# Side-chain substitutions in a nanobody against a bacterial protein tyrosine phosphatase

The nanobody covers a mixed surface of a bacterial protein tyrosine phosphatase: the side of a helix, the adjoining strands, and a stretch of loop rich in charged and polar residues. All structures and binding outcomes described here are computed, not measured.

Target sequence: MTQAILMVCLGNICRSPLAEGIMRHLITERGLEEQFTVDSCGTGSWHAGEAPHSGSRRVATQNGISLEGQRSRQLTRQDIVDFDWLVAMDTSNRNGIRHVDEQGLKHERTVLLLDYAGENSPRDVPDPYYEGGFEGVYKLIYRGCEGLLEHILAQS

Starting nanobody: QVQLVESGGGLVQAGGSLRLSCAASGFTSGIHRMHWYRQAPGKEREWVAAINIRIGSTHYADSVKGRFTISRDNAKNTVYLQMNSLKPEDTAVYYCNVGVYFGAGQGYEYWGQGTQVTVSS

Computed backbone of the complex, before any changes:
Amino acid sequence: MTQAILMVCLGNICRSPLAEGIMRHLITERGLEEQFTVDSCGTGSWHAGEAPHSGSRRVATQNGISLEGQRSRQLTRQDIVDFDWLVAMDTSNRNGIRHVDEQGLKHERTVLLLDYAGENSPRDVPDPYYEGGFEGVYKLIYRGCEGLLEHILAQS
Amino acid sequence: QVQLVESGGGLVQAGGSLRLSCAASGFTSGIHRMHWYRQAPGKEREWVAAINIRIGSTHYADSVKGRFTISRDNAKNTVYLQMNSLKPEDTAVYYCNVGVYFGAGQGYEYWGQGTQVTVSS
């Protein structure tokens, strides 16, 4: 049975594309690609149709991660139905998901990524759009994705 | 070898319908999403629709919501774009696009050759 993971940030050009690419990479490295599908979206729509930000593409490439073929899109109510895990990059993104999920259908499966990055992790992935810091953002997301994947696999 | 082949384009009157197909071949695995784009003469290529091949989740540009429907036939490795209530501004070359992940950090974008859609008044 295929599990569907949706990575969510504000614009879907910086943070959630990195999370999508990293999670796809981790799944593939474990030979689990037939058990998972990964996608990403944004709580806003300002960048719909755009490729990932050049900073995210650079840091991903430097770390052997591909973001090719990704395009920004907005979170929809159908995503609440279609995805088993809704993974927010920060608290504001989580609140945005919960706002769309009016019936609470996925309340238990709407999570903060960095809750899975260890006890000393910050709660929120910083938004690198204006101030940069893409390498630091990459490292936080990678750690969160590792922990989240372990968590998901332990529940099977 | 990897190929994406679009078909189903043609000339149609405003208000009419067309169904485009995008057949993918030469891919072993790694396709999770397929996209449709279009490019009108003298304009930048614009995103139209996407589908997650694994779960059937669909998404649309605002300009086509309610008129276009993307769907899949995984047995044929093919996606479709049903275009209804066509307008002259839908006139464009329509392209299929996929992102493919091969593992070990290697991923690529592939484009088809395009199929012409012309909507007359």

Numbering is sequential along each chain, without antibody-specific conventions. Each mutant is made from, and compared with, the baseline, meaning the best design so far.

1. The predicted effect of G107S is improved engagement of the target. In CDR3, G107 only grazes target S66 and E68. Serine packs against S66 and hydrogen-bonds to it and to the backbone of E68. A small polar side chain appears to suit this exposed loop, although binder H35 and S57 each lose a hydrogen bond. G107S enters the baseline.

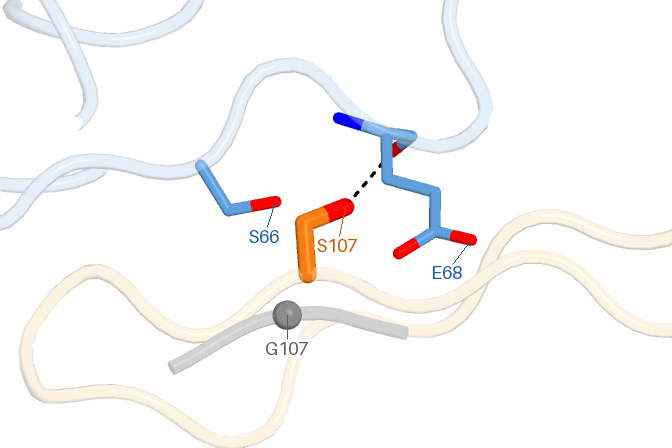
G107S beside target S66 and E68, with the old side chain in gray, the new one in orange and target residues in blue. Only one of the repeated predictions is pictured each time, with dashes for its possible hydrogen bonds; the text counts only contacts that most of the models share.

2. Versus the baseline, V100I is predicted to bind about equally well. Neither valine nor isoleucine at this CDR3 position makes steady contact with the target, so the extra carbon probably has nothing to pack against. V100 stays.

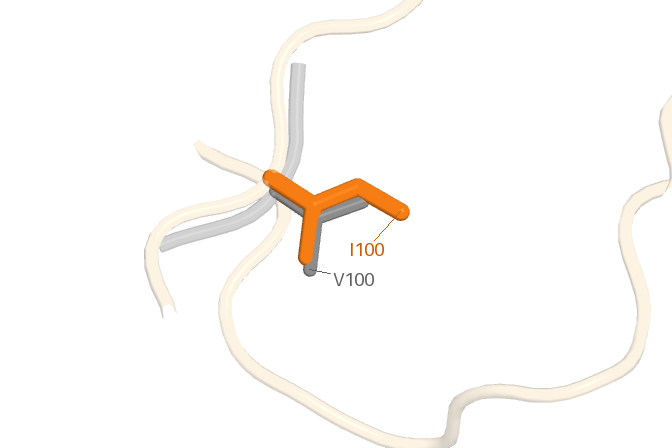
V100I, with no target residue near enough to be drawn.

3. In this binder, I55L+Y101W greatly reduces predicted binding. In CDR2, I55 packs against target A4, T37, D82 and F83; leucine loses D82, and binder N52 and R54 each lose a hydrogen bond nearby. In CDR3, Y101 rests on R24 and T28 of the target helix, whereas tryptophan keeps only R24. Either change of shape could be responsible, and neither is kept.

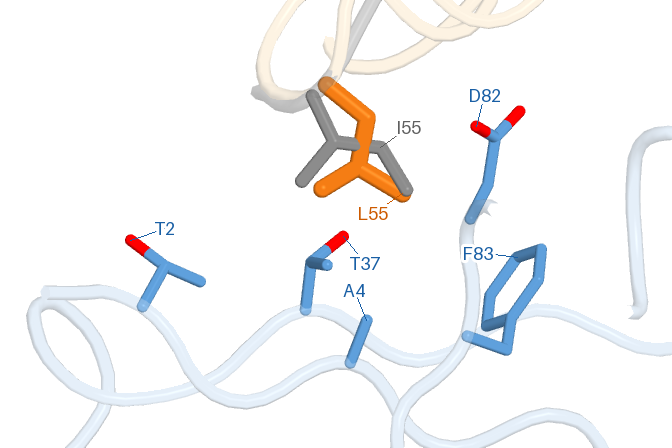
I55L among target T2, A4, T37, D82 and F83.

4. Owing to S107R, the modelled complex weakens greatly. Arginine might seem a natural partner for target E68, but it only packs there and bonds to the backbone, forming no salt bridge. The serine's contacts with target S66 vanish and the nanobody shifts, which suggests that the long side chain fits poorly. S107 stays.

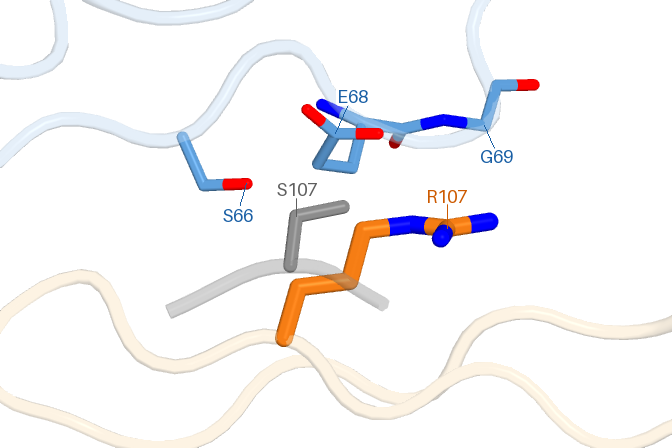
S107R near target S66, E68 and G69.

5. Introducing S57I brings a steep decline in predicted binding. In CDR2, S57 lies against target D82, and with isoleucine no reliable binding arrangement emerges. A branched, nonpolar group may be unwelcome beside a carboxylate, but there are no new contacts to confirm this. S57 stays.

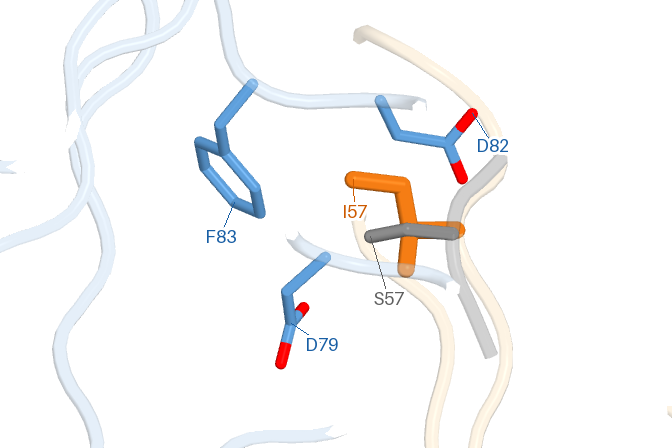
S57I near target D79, D82 and F83.

6. Judged against the baseline, I55Y+G105R confers much weaker predicted binding. The mutant cannot be placed on the target with confidence. Tyrosine may crowd the patch around target F83, while arginine may disturb CDR3 where the backbone of G105 hydrogen-bonds to target H25 and S66. Their effects cannot be separated, and both are discarded.

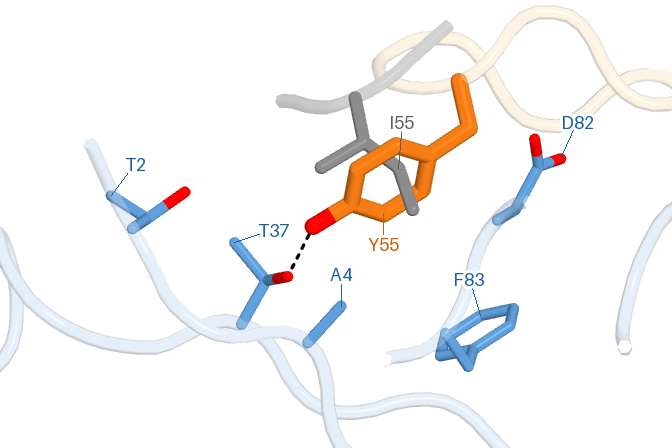
I55Y with target T2, A4, T37, D82 and F83.

7. The effect of R33N is a predicted gain in target engagement. In CDR1, R33 forms salt bridges with target E20 and D39 but also sits near the positive R24. Asparagine gives up both bridges and only brushes V38 and D39, while binder H32 gains a hydrogen bond and packing with target T37. Relief from repulsion or bulk may outweigh the lost bridges. R33N enters the baseline.

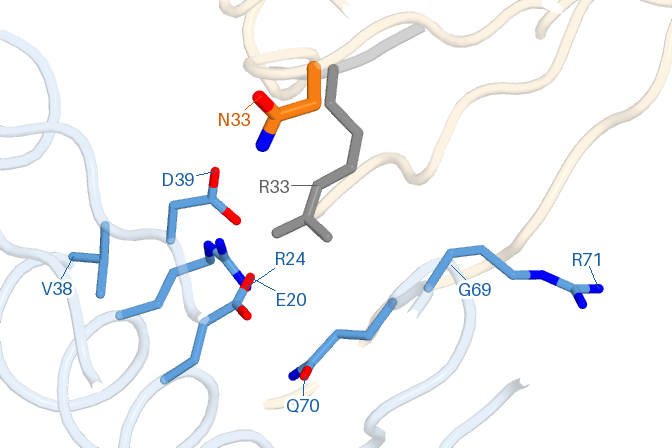
R33N amid target E20, R24, V38, D39, G69, Q70 and R71.

8. Versus the baseline, I55Y+Y101E is predicted to be a far weaker binder. No dependable complex is obtained. The mutant replaces both the isoleucine in the patch around target F83 and the ring lying on target R24 and T28. Both mutants containing Y55 fare badly, casting suspicion on its bulk, but neither isolates it. The baseline stands.

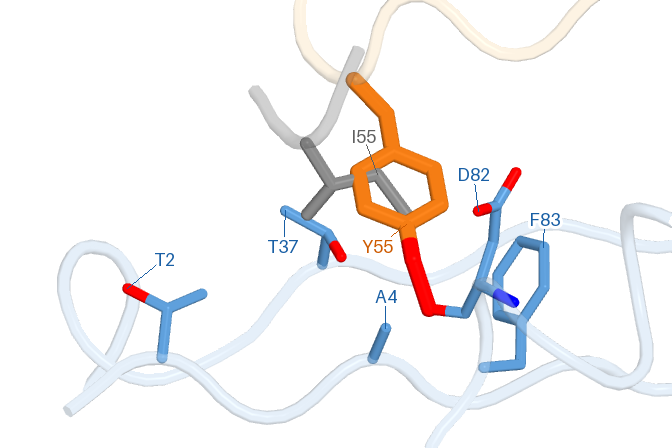
I55Y against target T2, A4, T37, D82 and F83.

9. In this binder, Y101S reduces predicted binding. Serine scarcely reaches target R24 and loses T28, while binder H32 trades its contacts with target T37 for packing on R24. A hydroxyl alone seems unable to replace the surface that the ring lays on the helix. Y101 stays.

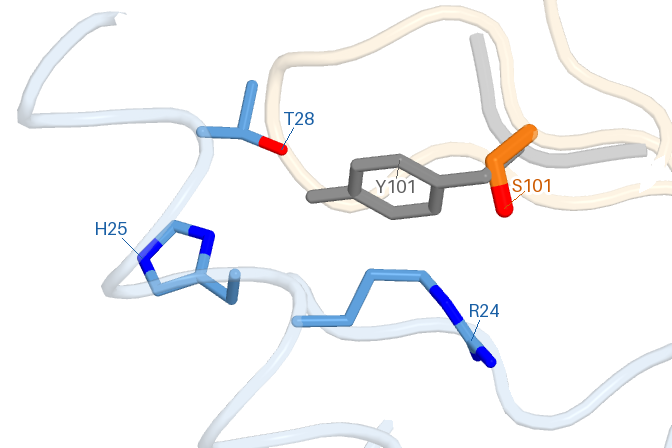
Y101S facing target R24, H25 and T28.

10. With R54H, the modelled complex weakens. In CDR2, R54 packs on target T37 and hydrogen-bonds to the backbone of E33. Histidine keeps the packing but loses the bond, probably for lack of reach, and binder H32 and I55 also lose contact with T37. R54 stays.

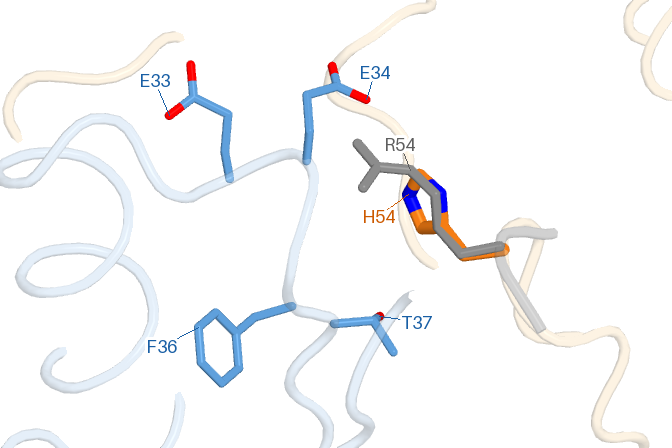
R54H near target E33, E34, F36 and T37.

11. Introducing H35N brings a decline in predicted binding. In CDR1, H35 touches target R71 only lightly, and asparagine makes no steady contact. Binder H32 also stops packing on target T37. These small changes do not fully explain the result. H35 stays.

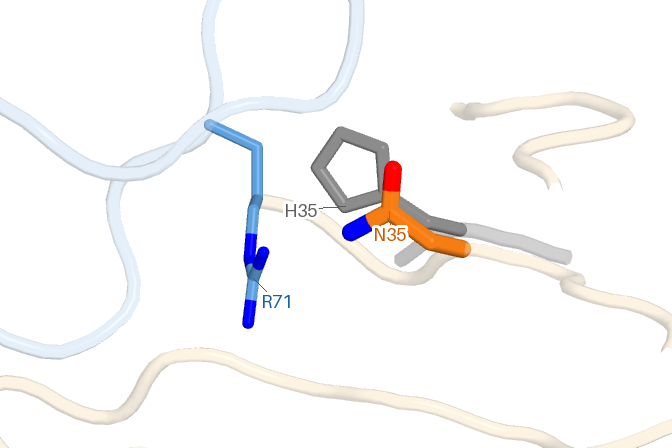
H35N beside target R71.

12. Judged against the baseline, I55V+S107G confers greatly diminished predicted binding, with no trustworthy placement on the target. Valine shortens the side chain facing target F83, and glycine removes the serine that engages target S66 and E68. The first mutant suggests that losing this serine is costly, but the pair cannot apportion blame. The baseline stands.

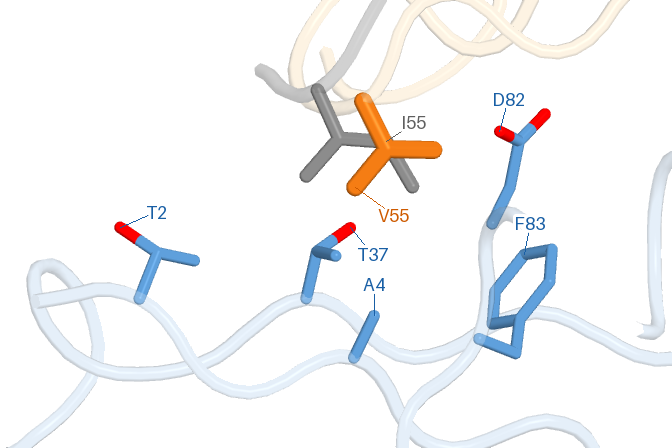
I55V among target T2, A4, T37, D82 and F83.

13. The predicted effect of I55V+N97Q is improved target engagement. Valine retains target D82 and F83 while releasing T2, A4 and T37. At the base of CDR3, N97 only grazes target R71, whereas the longer glutamine hydrogen-bonds to the backbone of G69. Binder N33 and N52 both gain hydrogen bonds to target D39. Neither substitution can claim sole credit, but valine is evidently tolerated here, which points toward S107G as a liability in the previous mutant. Both enter the baseline.

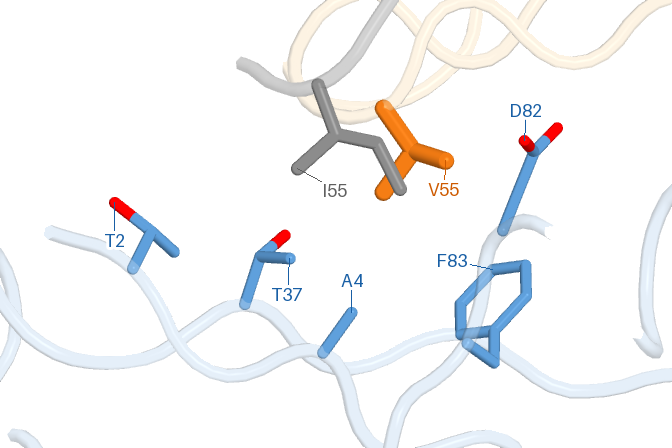
I55V with target T2, A4, T37, D82 and F83.

14. Versus the baseline, Y101H is predicted to be an equally good binder. Histidine loses target T28 but still packs on R24 and adds a hydrogen bond to it. The smaller ring may thus trade packing for a polar contact at little net cost. Y101 stays.

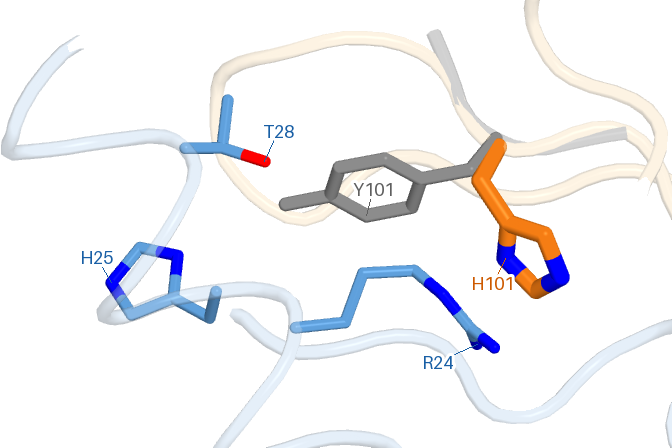
Y101H facing target R24, H25 and T28.

15. In this binder, E109D leaves predicted binding about the same. Both acids at this CDR3 position pack on target G69 and form a salt bridge with R71. Aspartate avoids the close approach to the negative target E68, without an evident gain. The charge probably matters more than the length, and E109 stays.

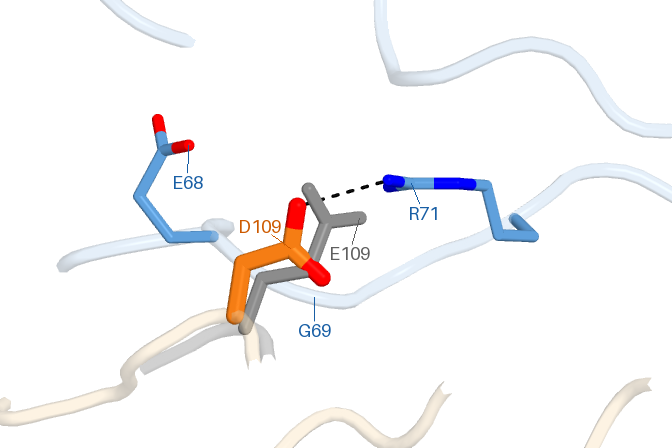
E109D near target E68, G69 and R71.

The best design is mutant 13, carrying R33N+I55V+N97Q+G107S. It is predicted to bind far better than the starting nanobody, with a confidently modelled interface.

Final nanobody: QVQLVESGGGLVQAGGSLRLSCAASGFTSGIHNMHWYRQAPGKEREWVAAINIRVGSTHYADSVKGRFTISRDNAKNTVYLQMNSLKPEDTAVYYCQVGVYFGAGQSYEYWGQGTQVTVSS

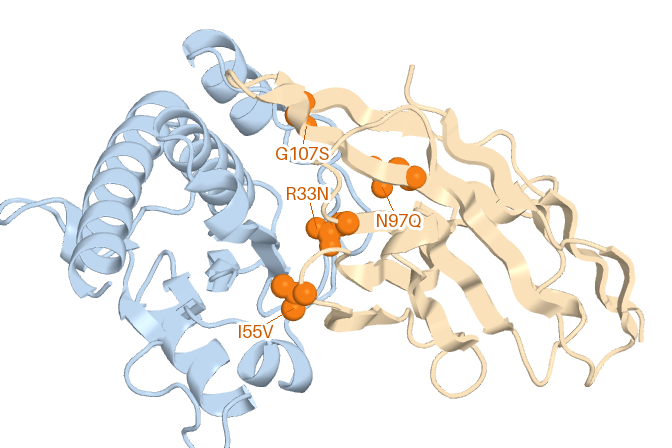
The whole final complex, with the target in pale blue, the nanobody in pale orange and side chains that differ from the start as orange spheres.

Along the target loop from S66 to R71, the predictions favor precise polar contacts: a small serine at binder position 107, an acid at 109 opposite R71, and histidine retained at 35. Binder G105 and Q97 bond to the backbone of this loop, though neither is tested alone. On the target helix, R24 is best met by a tyrosine or histidine ring at binder position 101. Near target D39, neutral asparagine is favored over arginine at binder position 33. In CDR2, the preference is for a long arginine at 54, a compact branched residue at 55 against target D82 and F83, and serine at 57.

The predictions argue against arginine or glycine at binder position 107, isoleucine at 57, serine at 101, histidine at 54 and asparagine at 35. Tyrosine or leucine at 55, tryptophan or glutamate at 101, and arginine at 105 are suspect, but appear only in paired substitutions.